# Reading a Minibinder Interface on a DinB Family Protein, One Change at a Time

The target is a DinB family protein from a Dehalococcoidia bacterium, and the binder is a minibinder, a small designed protein. Every structure and every binding outcome here comes from computation; nothing was measured in a lab.

Target sequence: MDARDLLRAQLAWVHQLLDGTMSDCSQETADFQAEGWTVNPISGIYAHIPMTQDGIVHGLVQGRPTLLEAAGWAERLGIEAAGPRDDSSWAGKRFDLAVVRDYAAAVQSATDAFLADASDEVLERSMETPMGQQRALDVLANVGVTHVASHWGEIAALRGVQGEKGLPF

Starting binder sequence: SDFIDFFKSFMNEQLDLAKESKDDEDVKRLVKLFIRDTLAVFSKYYRYYPLNDDDDEKKEFDKMSKAFMDAIS

Predicted starting complex, target first:
């Protein structure tokens, strides 16, 4: 197994963890934000995960339109298709969980397909990120594994604060 | 627990791949980062979440976490 195939397995596993955690989360729990909270509602955090992956995998790594822009997902999510891709697109907002789940699955499927076909040269290309120069392989690992796991922990915490089991099993 | 078994199974596969791929620095690094990053999140979950206050499950997770962190150190 090479690094590409390993990363594909890691992405699939973390996506399964997130999907499992959200599969029994009610829309009410996901949209809840107590008075005075500065943390985002779970549904916003959940939407942020695939939005970020979509932007990195398609926009940064491939120089292509995101699924959000080009495949009708912005309309389905209730956000601007041509809007800025910063925190204003999701922070403080609430999203339909079924739509987010379908969008996340589409982004994961597209990411896996890209990795399956990507050449070693493509994955070894250095690119500028807010954290400095990184190879595409490392950028994909950061956005698809580390970023997803970190926000999964945030979601699990917010479910726990609401008296629910944070683990998917 | 089922979750801990699910986690262990995948993490052991990751370690086996790293051992089988000794000359592939990207494989080794991806395994190390995956284990480190996911355990960092789950350790905070078990330490700071009262909903998982089953003492035996917390001890099982802590033992697992230490073993995997030692393996990648």
């Amino acid at each position: 197994m090479d690094a590409r195939d390993l990363l594909r397995a890691q992405l699939a596993w973390v996506h399964q963890l997130l999907d499992g955690t959200m599969s029994d989360c009610s829309q009410e729990t996901a949209d809840f934000q107590a008075e005075g909270w500065t943390v985002n509602p779970i549904s916003g955090i959940y939407a942020h995960i695939p939005m970020t992956q979509d932007g990195i995998v398609h926009g940064l790594v491939q120089g292509r339109p995101t699924l959000l822009e080009a495949a009708g997902w912005a309309e389905r999510l209730g956000i601007e298709a041509a809007g800025p891709r910063d925190d204003s697109s999701w922070a403080g907002k609430r999203f339909d969980l079924a739509v987010v789940r379908d969008y996340a699955a589409a982004v994961q499927s597209a990411t896996d397909a890209f990795l399956a076909d990507a050449s070693d040269e493509v994955l070894e290309r250095s690119m500028e990120t807010p954290m400095g120069q990184q190879r595409a392989l490392d950028v994909l690992a950061n956005v698809g594994v580390t970023h997803v796991a970190s926000h999964w922990g945030e979601i699990a915490a917010l479910r726990g604060v609401q008296g629910e089991k944070g683990l998917p099993f | 627990s089922d979750f801990i078994d699910f986690f262990k199974s995948f993490m052991n596969e990751q370690l086996d791949l790293a051992k089988e791929s000794k000359d592939d620095e990207d494989v080794k690094r991806l395994v190390k980062l995956f284990i480190r990053d996911t355990l960092a999140v789950f350790s905070k979950y078990y330490r700071y979440y009262p909903l998982n206050d089953d003492d035996d499950e917390k001890k099982e997770f802590d033992k697992m976490s230490k073993a995997f962190m030692d393996a990648i150190s």

The site is formed mainly by two target helices. One, near the start of the chain, offers A3, L6, Q10, W13, V14 and L17. The other, near the end, offers L137, D138, V145, T146, A149, W152 and A156. The target's tail, with L167 and F169, lies alongside. Most of this surface is greasy, with a few polar and charged spots.

The binder answers with two helices. On helix 1, F3, F6, F7 and F10 gather around the target's W13, L17 and tail. On helix 2, V27, L30, F34, V41, F42 and Y45 run across both target helices, while D26, R29, D37 and K44 handle the polar spots.

Each mutant below is built on the template, the best design so far, and compared with it.

## 1. F34T

F34 sits in the middle of the binder's helix 2, packed against the target's Q10, W13, V14 and V145. The change swaps a large aromatic ring for a small, partly polar side chain.

Affinity for the target after F34T: sharply reduced, by prediction. The template stays as it was. T34 gains a hydrogen bond to Q10 and still reaches W13, but loses V14 and V145. The likely reason is that one polar contact doesn't repay the lost greasy surface.

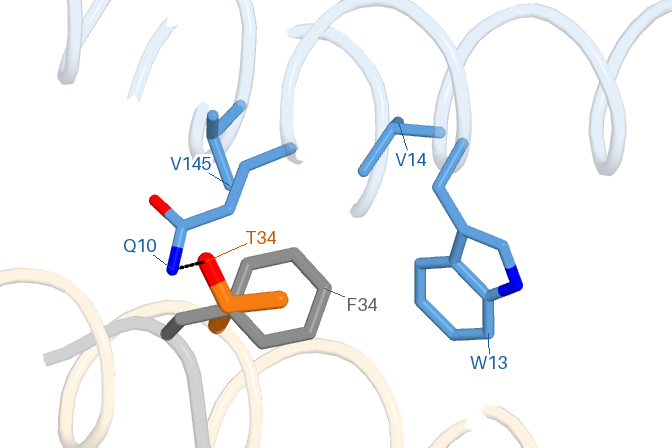
Close-up of F34T, with the old side chain in gray, the new one in orange and the target's Q10, W13, V14 and V145 in blue. Throughout, dashed lines are the polar contacts of just the one model drawn; the text goes by what most predictions agree on, which may be fewer bonds.

## 2. L30K and Y45Q

Both changes are on the binder's helix 2. L30 packs against the target's A3 and L6, and its backbone hydrogen-bonds to Q10. Y45 packs on A156, and its side chain hydrogen-bonds to the backbone of G166. The mutant puts a charge at the first position and a smaller polar group at the second.

Binding to the target is what is examined here, and the predicted result is a large loss relative to the template, which is kept. The model doesn't settle on a reliable placement for this mutant, so its new contacts can't be read. A charged lysine facing A3 and L6 is a plausible problem, but the two changes can't be separated.

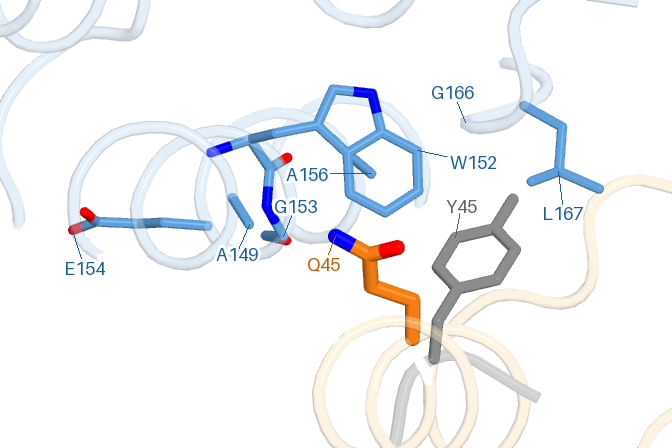
Close-up of Y45Q, with the variant laid onto the earlier design's pose, near the target's A149, W152, G153, E154, A156, G166 and L167.

## 3. Q14Y

Q14 is on the binder's helix 1, where it hydrogen-bonds to the target's Q10. Tyrosine is bulkier and aromatic.

Computationally, the binder carrying Q14Y binds far less favorably than the template, so the template is unchanged. Y14 packs on the target's L6 instead of bonding to Q10. Nearby, F3 loses L167 and F6 loses W13, although F42 picks up L167 and F169. Perhaps the larger ring disturbs the neighboring phenylalanines as well as giving up the polar pairing.

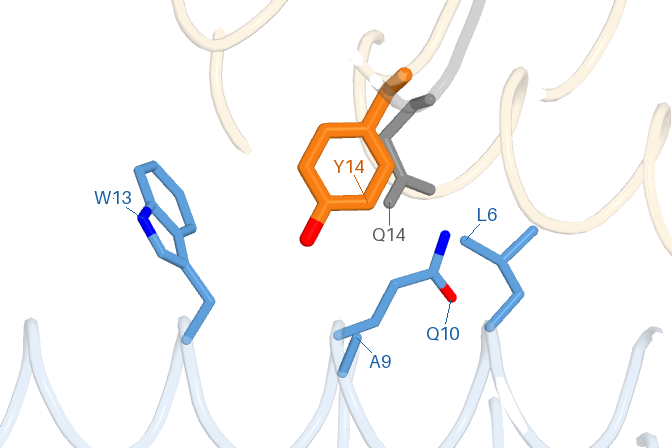
Close-up of Q14Y beside the target's L6, A9, Q10 and W13.

## 4. F34Y

This mutant returns to F34 and its pocket of Q10, W13, V14 and V145 on the target. The ring stays and a hydroxyl group is added.

In this model, F34Y appears to leave the binder worse at binding the target, and the template is retained. Y34 still packs on Q10, W13 and V14 but no longer on V145. The added polar group probably sits poorly in such greasy surroundings, where threonine also falls short.

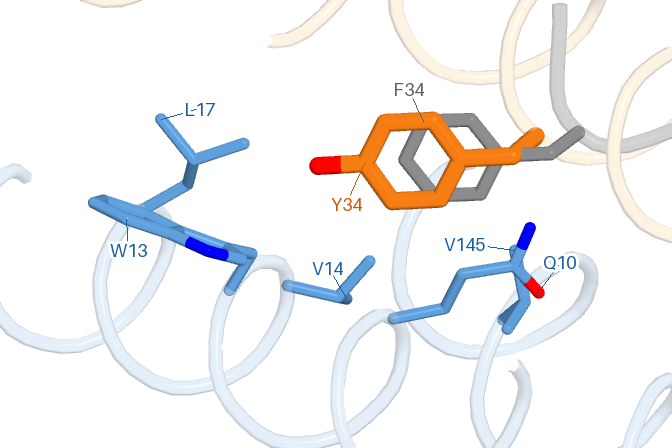
Close-up of F34Y among the target's Q10, W13, V14, L17 and V145.

## 5. F10M and V27I

F10, on the binder's helix 1, packs on the target's A9, Q10 and W13. V27, early in helix 2, packs on D2, A3 and L6. Methionine is flexible and not aromatic; isoleucine is a slightly larger relative of valine.

The short version for F10M with V27I: likely no change in binding, and the template is not replaced. M10 keeps only W13, while I27 holds all of valine's contacts. The whole pose shifts a little, too. Swapping one greasy side chain for another may explain the small effect, though the pair hides what each change does alone.

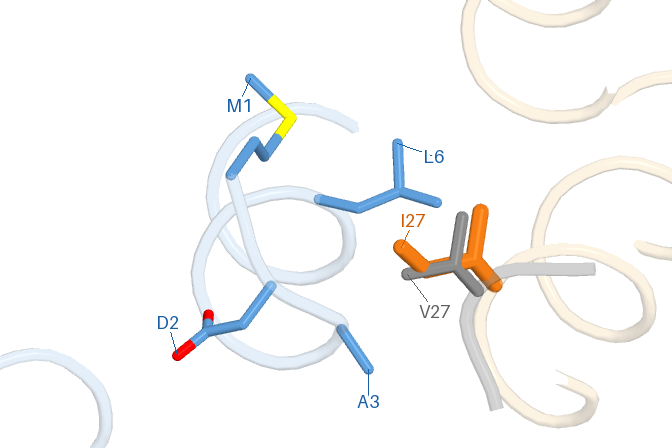
Close-up of V27I against the target's M1, D2, A3 and L6.

## 6. L51F

L51 lies in the loop after the binder's helix 2, at the edge of the site, with only a slight touch on the target's K165. Phenylalanine offers a larger, aromatic surface.

The L51F variant keeps its predicted affinity, neither gaining nor losing enough to displace the template. F51 now packs on the target's L167. That is a sensible greasy pairing, but at this edge it seems to add little.

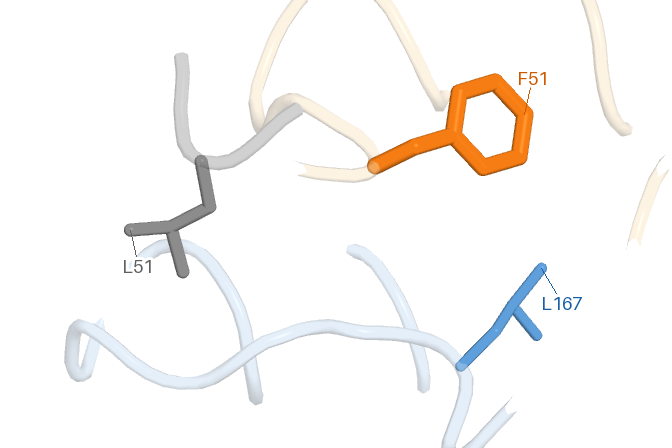
Close-up of L51F near the target's L167, with the old binder laid onto the new pose.

## 7. D26F and L51Q

D26 opens the binder's helix 2, forming a salt bridge with the target's R135 and packing on L137. L51 is the loop residue that lightly grazes K165. One change removes a negative charge; the other replaces a greasy side chain with a polar one.

Affinity for the target after D26F and L51Q: reduced, according to the prediction. The template carries on. F26 packs on A3, R135 and L137, and Q51 has no steady contact with the target. The lost charge pairing with R135 is a reasonable suspect, but L51Q may share the blame.

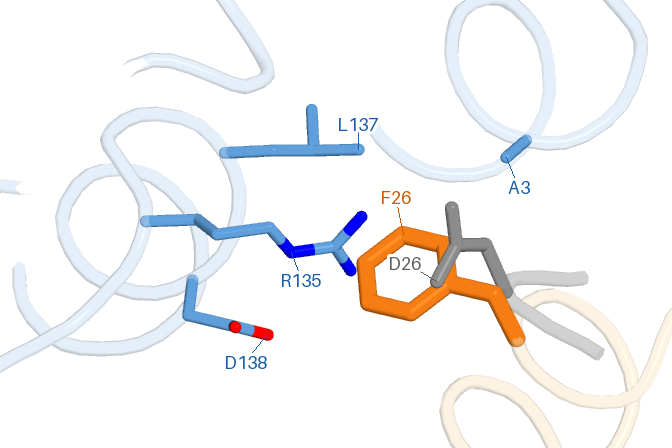
Close-up of D26F beside the target's A3, R135, L137 and D138.

## 8. D26E and Y45W

D26 is again the partner of the target's R135, and Y45 again packs on A156 and bonds to the backbone of G166. Glutamate keeps the negative charge on a longer side chain, while tryptophan is larger than tyrosine.

Binding to the target is examined once more, and the modelled result is a large loss relative to the running best, which stays in place. E26 keeps the salt bridge but now lies near the target's E124 and D138, both negative. W45 packs on A156, A157 and L167, and bonds to the backbone of G153 instead of G166. Repulsion around E26 may contribute, although the pair leaves the cause open.

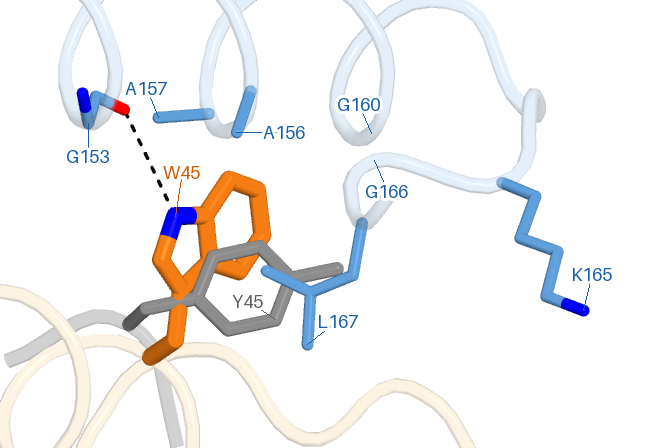
Close-up of Y45W near the target's G153, A156, A157, G160, K165, G166 and L167.

## 9. D53S

D53 begins a run of four aspartates in the loop after the binder's helix 2. It has no steady contact with the target. Serine is small, polar and uncharged.

Computationally, the binder carrying D53S binds favorably compared with the running best, and it becomes the new template. S53 doesn't touch the target either; the one new contact is elsewhere, from V31 to the target's L6. The contacts don't explain the gain. Easing the crowd of negative charges in the loop is one possibility.

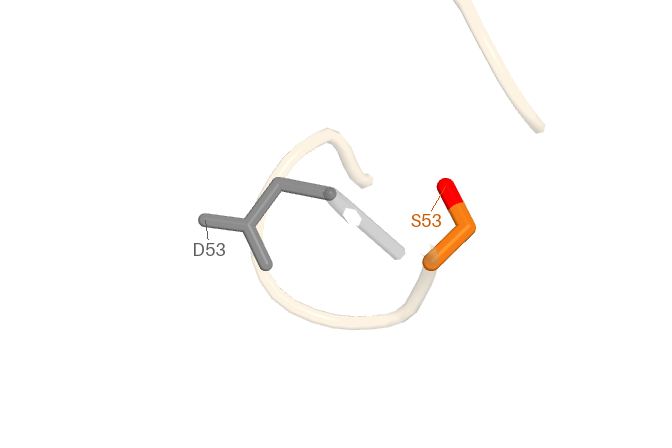
Close-up of D53S, where no target residue is close enough to be drawn.

## 10. F10M

Here F10M is tested alone, on the template that carries S53. F10 packs on the target's A9, Q10 and W13.

In this model, F10M appears to leave the binder worse at binding the target, so F10 remains in the template. M10 packs on W13 and L17 but gives up A9 and Q10. Around it, F6 loses F169 and F7 loses W13. The loss of an aromatic ring beside the target's tryptophan is a likely cost on this template.

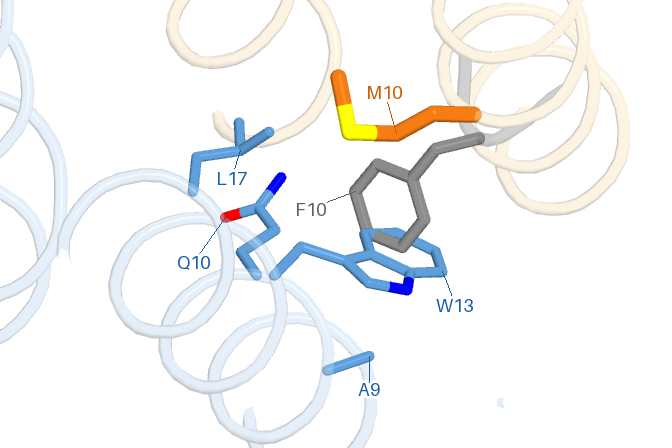
Close-up of F10M beside the target's A9, Q10, W13 and L17.

## 11. F10M and N52S

The same helix 1 change now comes with one in the loop. N52 brushes the target's E164, K165 and G166, and serine is a shorter polar replacement.

The short version for F10M with N52S: likely worse binding, with no change to the template. M10 keeps only W13, and S52 loses its light touch on the target. F42 gains L167, which evidently isn't enough. The weaker packing at position 10 fits the result, but N52S can't be judged separately.

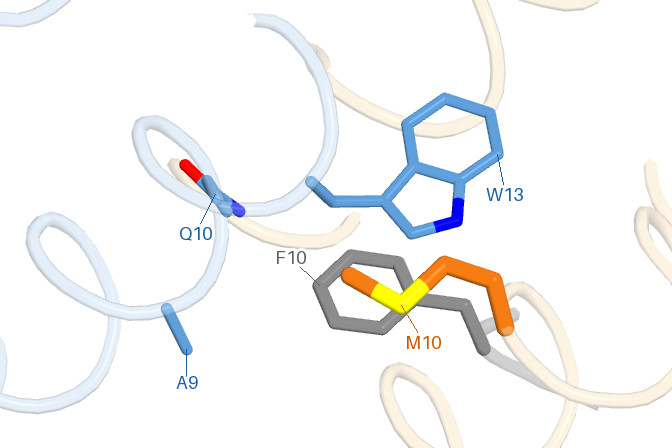
Close-up of F10M, from the mutant that also carries N52S, near the target's A9, Q10 and W13.

## 12. F10Q and Y49R

F10 still packs on the target's A9, Q10 and W13. Y49, in the loop after helix 2, packs on A157. This mutant places a polar side chain at the first position and a positive charge at the second.

The F10Q and Y49R variant of the binder loses affinity in the prediction, and the template is kept. Q10 touches only the target's W13, and R49 makes no steady contact, though neighboring Y48 moves onto A157. Both positions trade aromatic surface for polarity, which suits greasy surroundings poorly; their shares can't be divided.

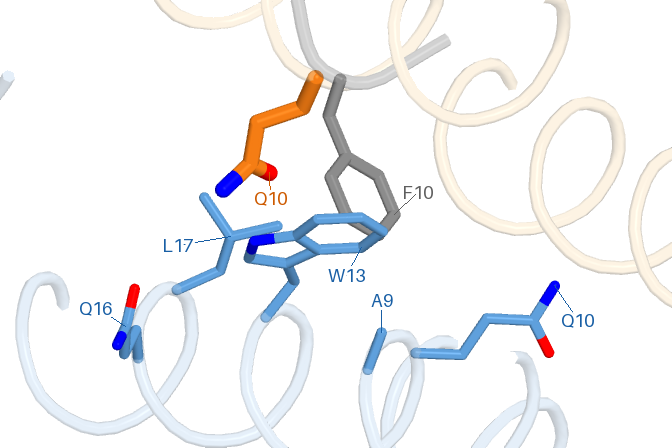
Close-up of F10Q near the target's A9, Q10, W13, Q16 and L17.

## 13. Y49P

Y49 is changed alone this time. Its ring packs on the target's A157, and proline is smaller and more rigid.

Affinity for the target after Y49P: reduced, as modelled, so Y49 stays in the template. P49 has no steady contact with the target, while P50 next door packs on K165 and F42 reaches L167. Losing the aromatic contact with A157 is the simplest explanation.

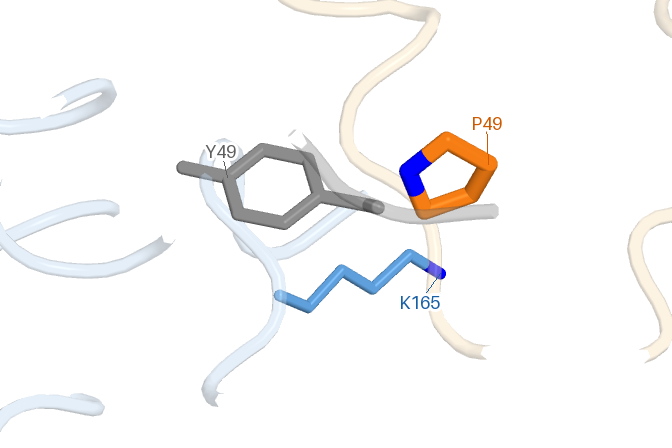
Close-up of Y49P near the target's K165, with the old binder laid onto the new pose.

## 14. V41G

V41 is on the binder's helix 2, packed on the target's A149 and W152. Glycine removes the side chain altogether.

Binding to the target is the question, and the computed result is a gain over the running best. V41G joins D53S in the template. G41 only grazes A149, S150, W152 and G153, yet F3 now packs on W152, F42 on L167 and D2 on F169. The smaller residue may leave room for these neighbors to settle, but the contacts alone don't prove it.

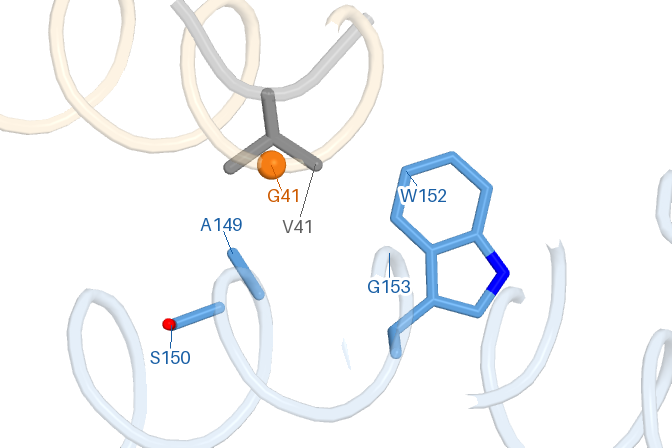
Close-up of V41G beside the target's A149, S150, W152 and G153.

## 15. K44R

K44, on the binder's helix 2, hydrogen-bonds to the side chain and backbone of the target's S150, packs on G153 and forms a salt bridge with E154. Arginine has the same charge but a bulkier end.

Computationally, the binder carrying K44R binds unfavorably compared with the running best, and K44 stays. R44 keeps both bonds to S150 and packs on S150 and G153, but the salt bridge with E154 is gone. That loss may account for part of the drop.

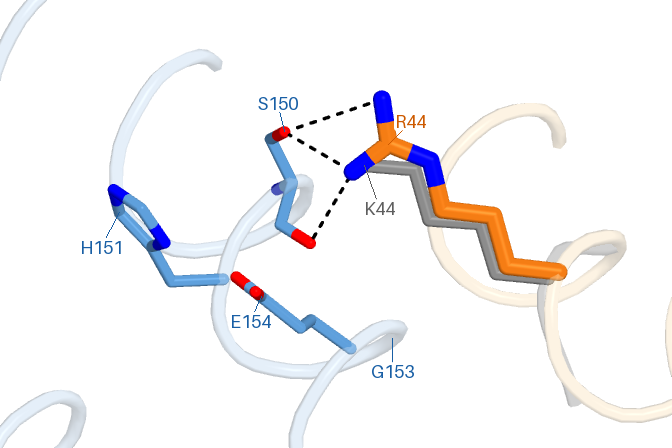
Close-up of K44R near the target's S150, H151, G153 and E154.

## 16. R29A and G41M

R29, on the binder's helix 2, forms a salt bridge with the target's D138, despite having the like-charged R135 nearby. G41 barely meets the target. One change removes a charge; the other fills the small position with a long, greasy side chain.

In this model, R29A with G41M appears to leave the binder much worse at binding the target, and the template holds. A29 makes no steady contact. M41 packs on A149, W152 and G153, but F42 loses L167 and D2 loses F169. Losing the salt bridge and crowding position 41 are both plausible causes, and this mutant can't separate them.

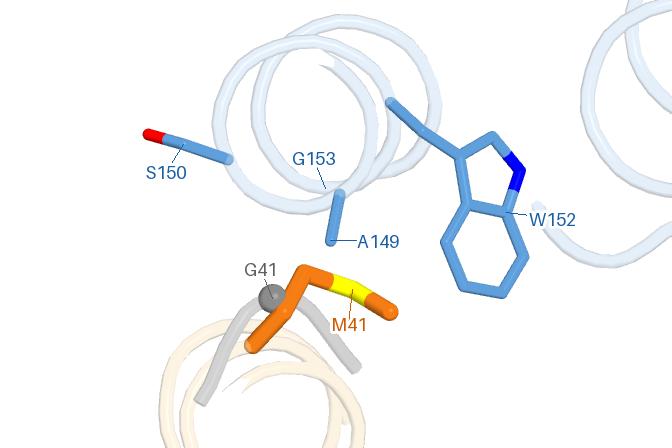
Close-up of G41M against the target's A149, S150, W152 and G153.

## 17. F10M and S21N

On the current template, F10 packs only on the target's W13. S21, in the loop between the binder's two helices, barely meets M1. Methionine returns at position 10, and asparagine adds a slightly larger polar group at 21.

The short version for F10M with S21N: likely better binding, and both changes enter the template. M10 still packs on W13, and N21 still only brushes M1. The new contacts lie elsewhere: L33 on A141, Y48 on V161 and N52 on G160. Neither replacement's own contacts explain the gain, and credit can't be assigned to one of them.

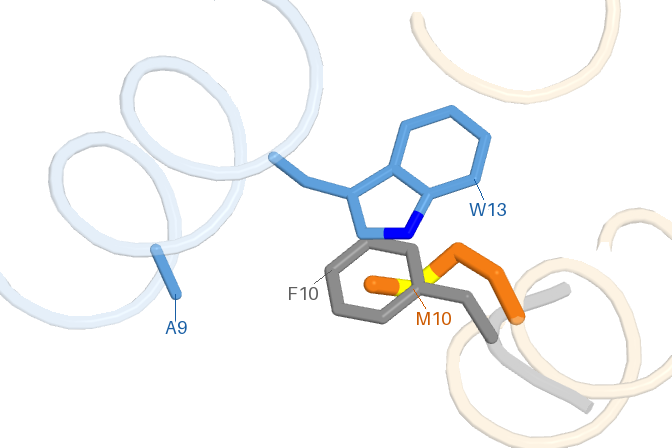
Close-up of F10M, from the mutant that also carries S21N, near the target's A9 and W13.

## The final design

The last template is the best design overall. It carries F10M, S21N, V41G and D53S, and is predicted to bind far better than the starting binder.

Final binder sequence: SDFIDFFKSMMNEQLDLAKENKDDEDVKRLVKLFIRDTLAGFSKYYRYYPLNSDDDEKKEFDKMSKAFMDAIS

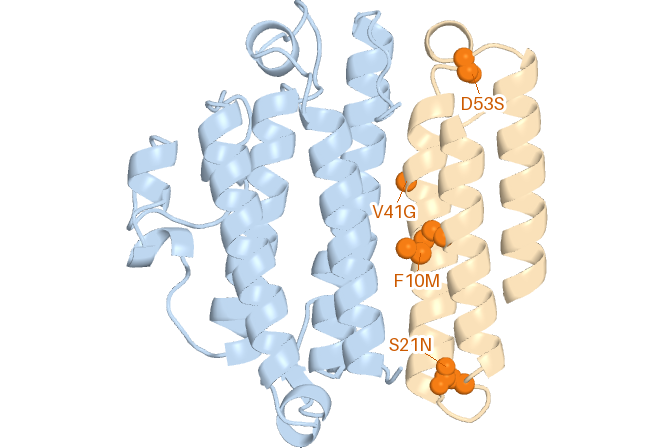
The whole final complex, with the target in pale blue, the binder in pale orange and the side chains that differ from the start shown as orange spheres.

## What this target wants from a binder

The predictions favor a greasy core with a few well-placed polar contacts. F34 is the clearest case: facing the target's W13, V14 and V145, it does best as phenylalanine, and both threonine and tyrosine are predicted to weaken binding. F3, F6 and F7 supply aromatic surface to W13 and the tail, though none was changed directly.

Position 10 depends on context. Methionine alone looked worse on an earlier template, yet it belongs to the final design alongside S21N. A greasy side chain against W13 seems reasonable, while glutamine was tried only with Y49R.

Position 41 favors something small. Glycine beat valine, and methionine did badly, though only together with the loss of R29. More contact at one position isn't always better.

Among the polar positions, Q14 is best left to pair with the target's Q10, and K44 is preferred over arginine beside S150. Aspartate at 26, facing R135, and arginine at 29, facing D138, look worth keeping, but their replacements came only in pairs. The same caution applies to L30 and Y45.

In the loop, proline at 49 is best avoided, and trimming the negative charge at 53 is favored even without a contact to explain it.